# Substitutions in a minibinder against a DUF1836 protein

The target was a DUF1836 domain-containing protein from Oscillospiraceae.

Target sequence: MEDLTELRQRLRTQRPVPWEQLPDFALYMDQVLSYMDRQVIRFDEDDGLTSAMVNNYTKSGLVPRAAGKKYNREHLAYLTAICVLKRVMSTRDMDLLIKQELQGERSVADGYAAFCESLDKALNITADEMELYLDESTLADAAIHFALLSYAAGVASNRYVSLLRQQQEAAGAETESRRKDRRKEKEKDEHA

Starting binder: MEELKRRAEGVPEEERRRFERELREGKKRIREFFRETLPMEEGLEQVLEDYEADQYRKLLRSQ

The predicted pose of the binder on its target:
């Protein structure tokens, strides 16, 4: 089993491949799965990415559809972020956040860079905190400490997602109401 | 592929030579990727063919 010092060092050093180092040519599904298996950072045991998962993500619109069964750099960026985020949030919440992050003129490259920067900060904060708990006599206290940090961070994350979803639903309802008002005005004019 | 190459014969010679150099360099990067990052023997040639076709399509769209 990896000791705490080794894990802490991995938290400080292991990062997703930056956008510029993602392959800028198209790959097929088996190549995507093999690449993601080698490149997705994992800190504990994980089942990894399967073709069924990728197919479900594209069918649901979480990830763009492949062009002729080929996957490009943008697909790899999406899949990298999803493999991390799926550990802590639902597919529905991931979909909301990813679409919001890419609204306007923001490129997938810029969104991916921002994701990687946020991940780097979170991993470094955790590694710094672990320094206080490297003694094996503190294992239970450390485990509880990080579990409660995860719980508290989850509470905050869920509230931001809920508020964002409310904003999106309010914007959609306003648009729908304006469409109904235009239709009612048109119908009144016809019967007037 | 052969249709894309025929259409490219109409591109000015200097632009064609620059394109061919860039295409060769790109294929070299792909071969290195399959050697060093994703050591898989199957599929390399198909990826190279797809890359080449995509690069020709880009060249022709810029005309």
């Amino acid at each position: 089993m990896e000791d705490l010092t080794e894990l802490r060092q991995r938290l400080r050093t292991q990062r997703p491949v930056p956008w510029e180092q993602l392959p800028d040519f198209a790959l097929y599904m088996d190549q995507v799965l093999s690449y993601m298996d080698r490149q997705v950072i994992r800190f504990d045991e994980d089942d990894g990415l399967t073709s069924a998962m990728v197919n479900n993500y594209t069918k649901s619109g979480l990830v763009p559809r492949a062009a002729g069964k080929k996957y490009n750099r943008e697909h790899l960026a999406y899949l990298t972020a999803i493999c991390v985020l799926k550990r802590v949030m639902s597919t529905r919440d991931m979909d909301l956040l990813i679409k919001q992050e890419l609204q306007g003129e923001r490129s997938v490259a810029d969104g991916y860079a921002a994701f990687c920067e946020s991940l780097d900060k979170a991993l470094n904060i955790t590694a710094d905190e672990m320094e206080l708990y490297l003694d094996e006599s503190t294992l239970a206290d450390a485990a509880i400490h990080f579990a409660l940090l995860s719980y508290a961070a989850g509470v905050a994350s869920n509230r931001y997602v809920s508020l964002l979803r409310q904003q999106q639903e309010a914007a959609g309802a306003e648009t729908e109401s304006r469409r109904k008002d235009r239709r009612k005005e048109k119908e009144k004019d016809e019967h007037a | 592929m052969e249709e894309l190459k025929r259409r490219a014969e109409g591109v000015p010679e200097e632009e064609r030579r620059r394109f061919e150099r860039e295409l060769r360099e790109g294929k070299k990067r792909i071969r290195e990727f399959f050697r060093e990052t994703l050591p898989m023997e199957e599929g390399l040639e198909q990826v190279l063919e797809d890359y080449e076709a995509d690069q020709y399509r880009k060249l022709l769209r810029s005309q």

All structures and effects on binding were computed by a predictive model, and none was measured.

## R29W + F34K

In the starting design, the first reference, binder Arg29 formed a salt bridge with target Asp24, and binder Phe34 rested against target Gln31. Replacing both second-helix residues decreased predicted affinity sharply. The model could not place the variant reliably, so its contacts are unknown, but losing a charge pair and an aromatic surface together was a plausible cause.

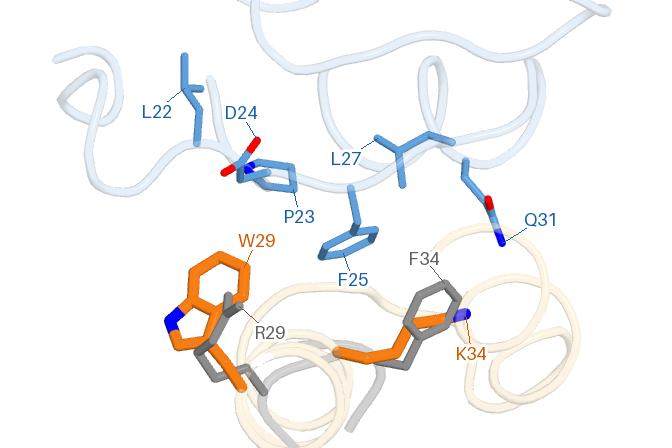
R29W + F34K near target Asp24, Phe25 and Gln31, with old side chains in gray, new ones in orange and target residues in blue. The close-ups each come from a single predicted structure, whose polar contacts are dashed; the discussion ignores those that don't recur across predictions.

## M40H + D50N

Met40, in the binder's loop, touched target Asp30 and Gln31. Asp50, on its third helix, hydrogen-bonded to target Tyr28 and lay against Lys70. Predicted affinity increased, and this variant became the reference.

His40 made no lasting contact, while Asn50 hydrogen-bonded to target Lys70. Binder Phe33 also reached target Leu27, and binder Thr37 gained a backbone hydrogen bond with target Arg38. The benefit may have come from this wider resettling, with neither substitution's share clear.

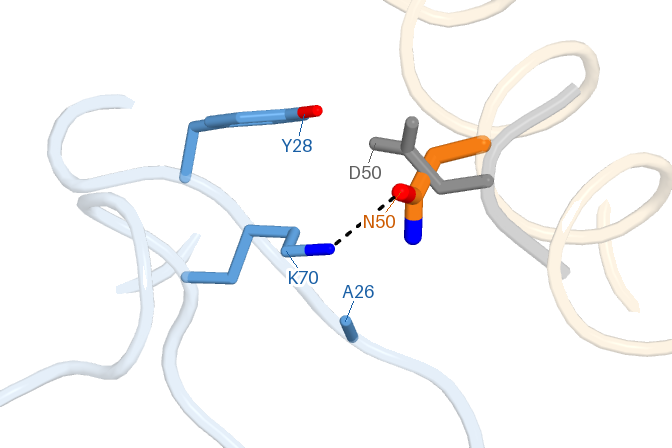
D50N beside target Ala26, Tyr28 and Lys70.

## V47Q + N50Y

Binder Val47 sat against the rings of target Phe25 and Tyr28, and binder Asn50 bonded to target Lys70. The variant was far inferior by the score. No dependable complex emerged, but polar glutamine probably suited the aromatic patch poorly, and tyrosine may have crowded the lysine.

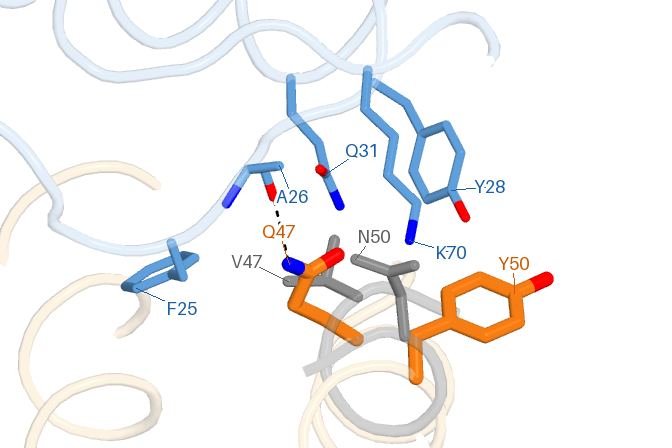
V47Q + N50Y with target Phe25, Tyr28 and Lys70.

## I30V + D54E

Binder Ile30 leaned on target Phe25, while binder Asp54 only grazed target Lys70. This pair proved superior by the score and was carried forward.

Val30 kept the Phe25 contact, Glu54 formed a salt bridge with Lys70, and binder Val47 picked up target Gln31. Glutamate is one carbon longer than aspartate, which likely brought the charge within reach.

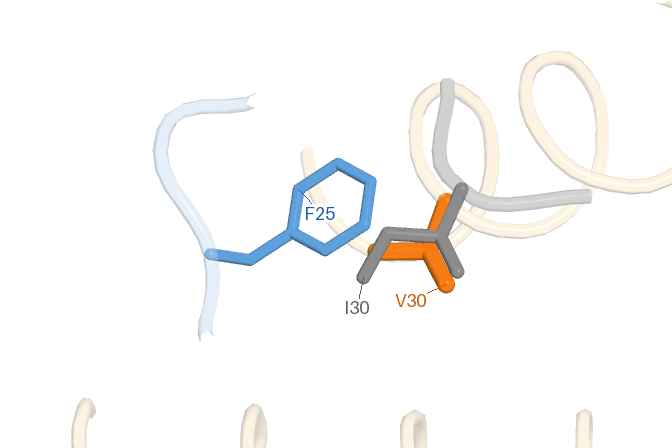
I30V next to target Phe25.

## T37D + Q46L

Binder Thr37 lay against target Tyr35 and shared a backbone hydrogen bond with Arg38, while binder Gln46 touched target Tyr28. A large decrease in predicted affinity followed, leaving the reference unchanged.

Both new residues still met their tyrosines, but the backbone bond disappeared, as did binder Glu54's salt bridge. Aspartate may have been a poor partner for the Tyr35 ring, since it carries a charge and lacks threonine's methyl group.

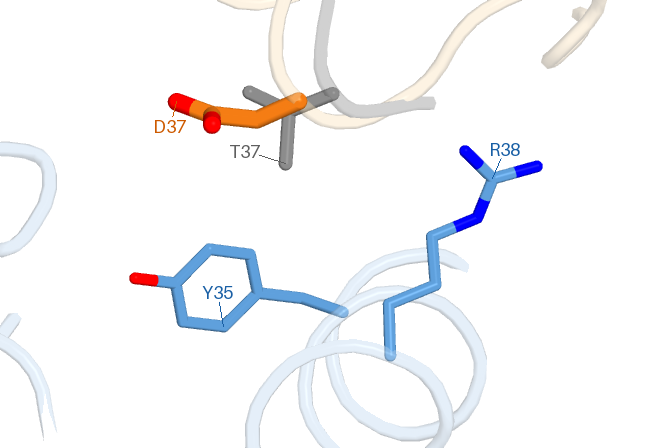
T37D with target Tyr35 and Arg38.

## V30I + E41D

Binder Val30 contacted target Phe25. Glu41, in the binder's loop, hydrogen-bonded to target Ser34 and touched Gln31 and the like-charged Asp30. Predicted affinity was essentially unchanged, so the reference stayed.

Ile30 still met Phe25. Asp41 withdrew from Asp30 and Ser34 and hydrogen-bonded to Gln31, while binder Glu42 lost its backbone bond to that glutamine. Reduced repulsion may have offset the lost contacts.

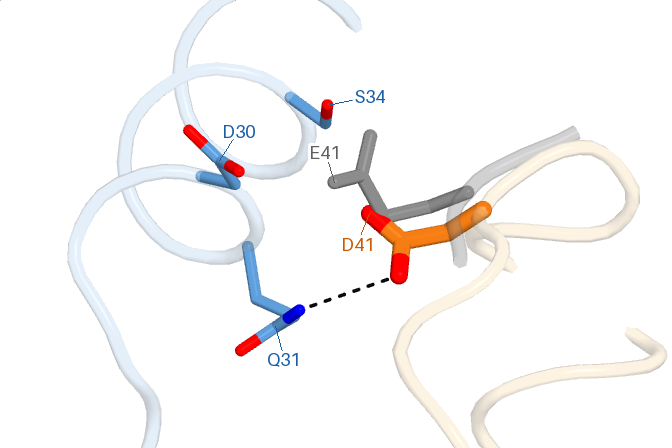
E41D among target Asp30, Gln31 and Ser34.

## E41H + N50E

Binder Glu41 again started beside target Asp30, Gln31 and Ser34, and binder Asn50 beside target Tyr28 and Lys70. The variant was inferior by the score and was dropped.

His41 bonded to the backbone of Asp30, and Glu50 formed a salt bridge with Lys70. However, binder Glu54 lost its own bridge, and binder Arg57 ended up near the positive lysine. The new charge pair seems to have merely displaced an existing one.

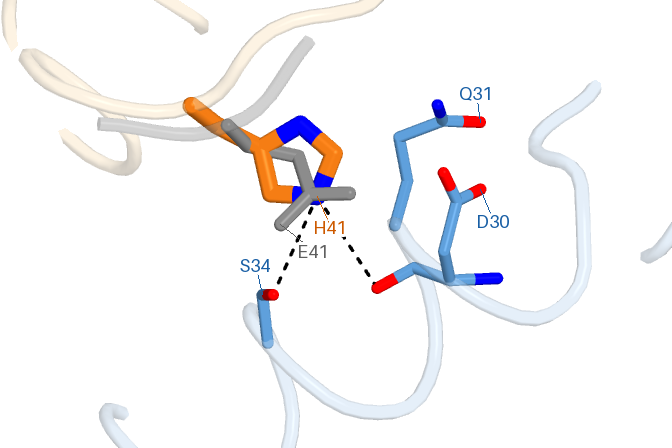
E41H alongside target Asp30, Gln31 and Ser34.

## V30G + N50Q

Binder Val30 covered part of target Phe25, and binder Asn50 touched target Tyr28 while bonding to Lys70. Predicted affinity decreased steeply, and the binder's placement became uncertain. Glycine removes the hydrophobic side chain and tends to weaken helices, a likely liability, although the longer glutamine could have contributed.

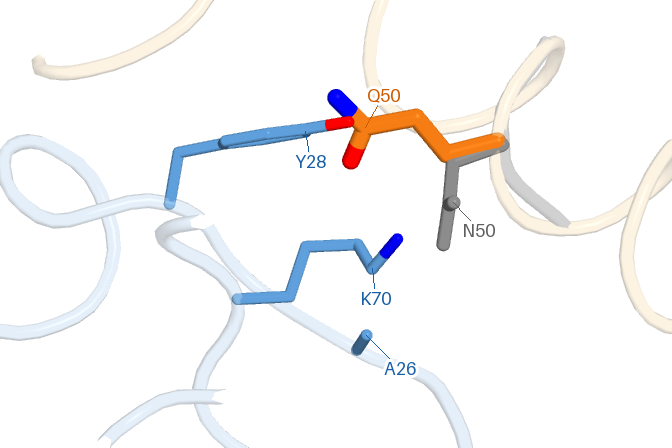
N50Q overlaid on the reference's pose, near target Tyr28 and Lys70.

## L38I + V47Y

Binder Leu38 nestled among target Gln31, Ser34 and Tyr35, and binder Val47 among target Phe25, Tyr28 and Gln31. By the score, the result was greatly inferior. The model offered no trustworthy arrangement to inspect. Both sites may be too snug for a change of shape, whether a shifted branch or a bulky ring.

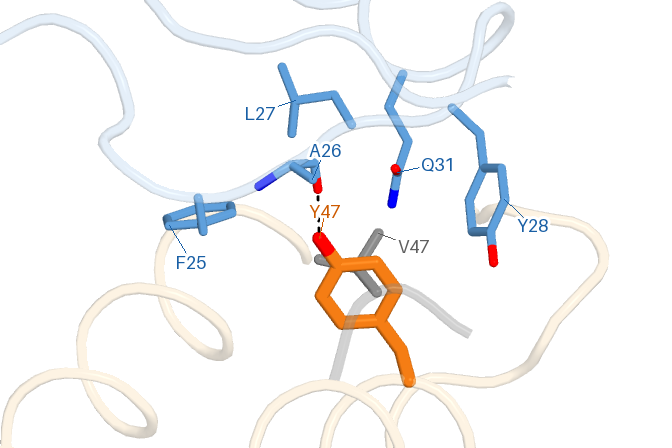
V47Y with target Phe25, Tyr28 and Gln31.

## P39G + Q46L

Pro39, in the binder's loop, scarcely reached target Arg38, and binder Gln46 rested on target Tyr28. Together the substitutions increased predicted affinity, giving a new reference.

Gly39 and Leu46 made much the same contacts as their predecessors, but their surroundings changed. Binder Leu38 gained a backbone hydrogen bond with target Arg38, binder His40 bonded to target Ser34, and binder Glu41 left target Asp30 and Gln31. Glycine's flexibility plausibly let the loop settle more favorably.

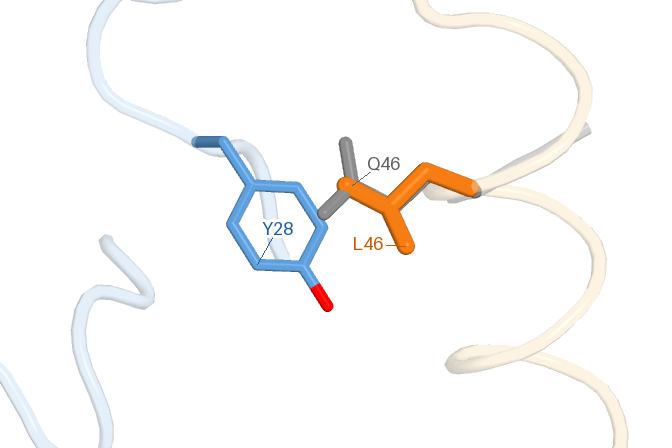
Q46L beside target Tyr28.

## T37Q + G39D

Binder Thr37 touched target Tyr35 and Gln39 and held its backbone bond with Arg38, which binder Gly39 only brushed. This time predicted affinity decreased heavily, with no reliable binding geometry. Glutamine may have been too long for threonine's site, or aspartate may have restricted the loop.

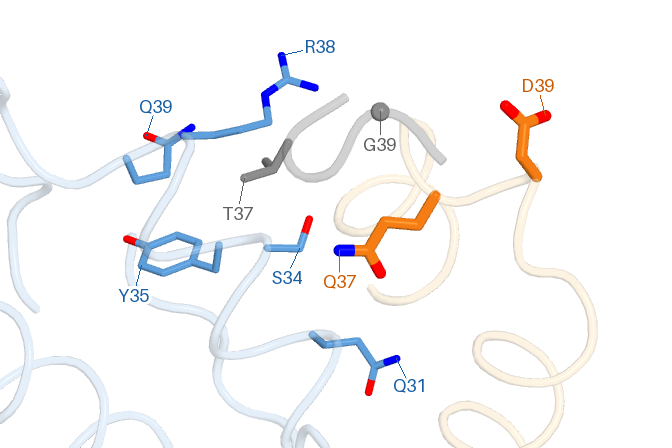
T37Q + G39D overlaid on the reference's pose, near target Tyr35, Arg38 and Gln39.

## V30K + G43S

Binder Val30 lay against target Phe25, while Gly43 in the binder's loop made marginal contact with target Gln31. The variant came out far inferior by the score, and the model could not settle on a complex. A charge against the phenyl ring was probably costly, and serine might also have constrained the loop.

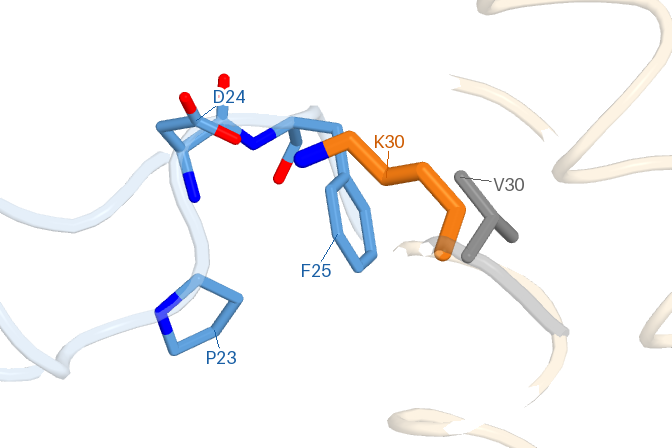
V30K overlaid on the reference's pose, near target Pro23, Asp24 and Phe25.

## V30Y + F34H

Binder Val30 and Phe34 contacted target Phe25 and Gln31, respectively. Exchanging them brought a large decrease in predicted affinity.

Tyr30 actually added contacts, including hydrogen bonds to target Gln31 and the Ala26 backbone, and His34 also bonded to Gln31. Yet binder Leu38 lost target Ser34 and Tyr35, and binder Thr37 lost its backbone bond. Accommodating the new rings may have shifted the helix away from more valuable interactions.

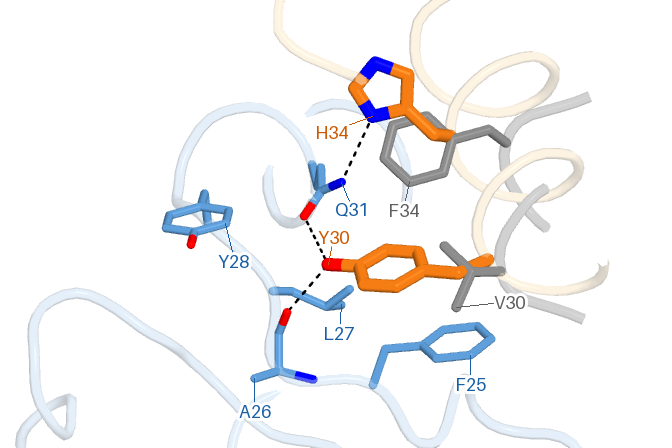
V30Y + F34H with target Phe25, Ala26, Leu27 and Gln31.

## L46E + N50D

Binder Leu46 rested on target Tyr28, and binder Asn50 hydrogen-bonded to target Lys70. Predicted affinity decreased, so neither substitution was kept.

Glu46 hardly reached Tyr28, Asp50 bonded to that tyrosine instead of Lys70, and binder Glu54 lost its salt bridge. Clustering acids along this helix face likely disturbed both the ring contact and the charge pair.

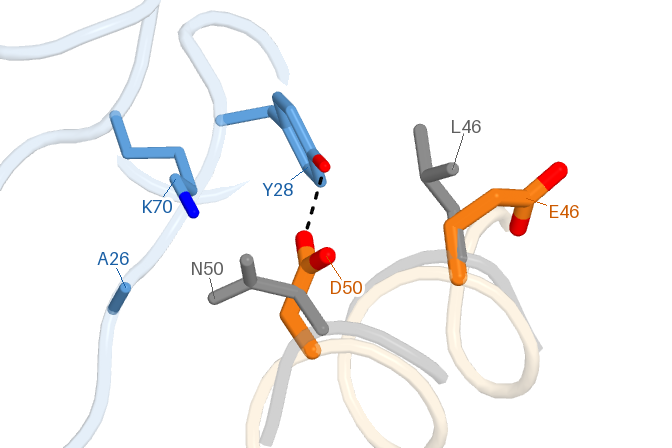
L46E + N50D near target Tyr28 and Lys70.

## V30I + L46Q

Binder Val30, against target Phe25, and binder Leu46, against target Tyr28, reverted to their starting identities. The variant was about level by the score, and the reference was retained.

Both contacts persisted, and binder Asn50 also touched Tyr28. Unless the reversions cancelled each other, this suggests that D54E and P39G mattered more than their partners in the earlier gains.

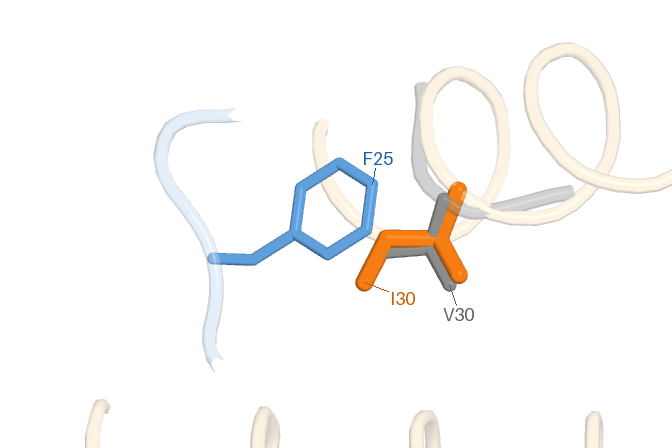
V30I against target Phe25.

## I30V + P39G + M40H + Q46L + D50N + D54E

The best design overall carried these six substitutions. It was far superior to the start by the score, and its interface was predicted with confidence.

Final binder: MEELKRRAEGVPEEERRRFERELREGKKRVREFFRETLGHEEGLELVLENYEAEQYRKLLRSQ

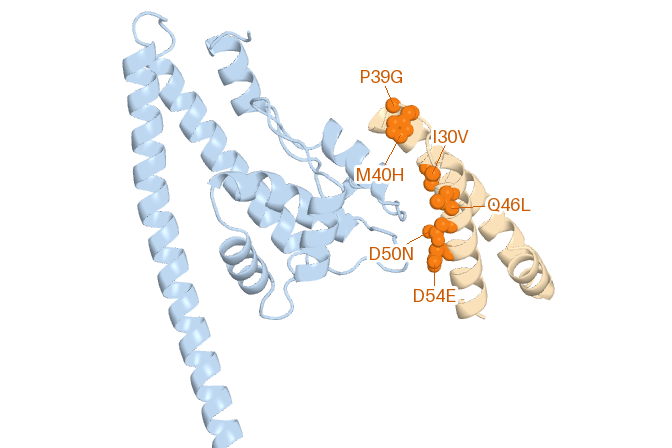
The whole final complex, with the target in pale blue, the binder in pale orange and side chains that differ from the start as orange spheres.

## What this target wants from a binder

The predictions favored close hydrophobic packing around target Phe25, Tyr28, Gln31 and Tyr35, supplied by binder Val30, Phe33, Phe34, Leu38, Val47 and Tyr51. Binder position 30 accepted valine or isoleucine, and position 46 leucine or glutamine.

Around that core, they favored binder Thr37 and a flexible Gly39, with backbone hydrogen bonds to target Arg38 and Gln31 and a bond from binder His40 to target Ser34. Target Lys70 was best served by a neutral asparagine at binder position 50 and a glutamate at 54.

Because substitutions came in pairs, individual blame remains tentative. Still, the predictions argued against glycine, lysine or tyrosine at binder position 30, polar or bulky replacements for Val47, changes to Phe34, Thr37 or Leu38, and extra acids near Glu54. New hydrogen bonds and salt bridges did not raise predicted affinity when they came at the expense of Leu38's packing or Glu54's charge pair.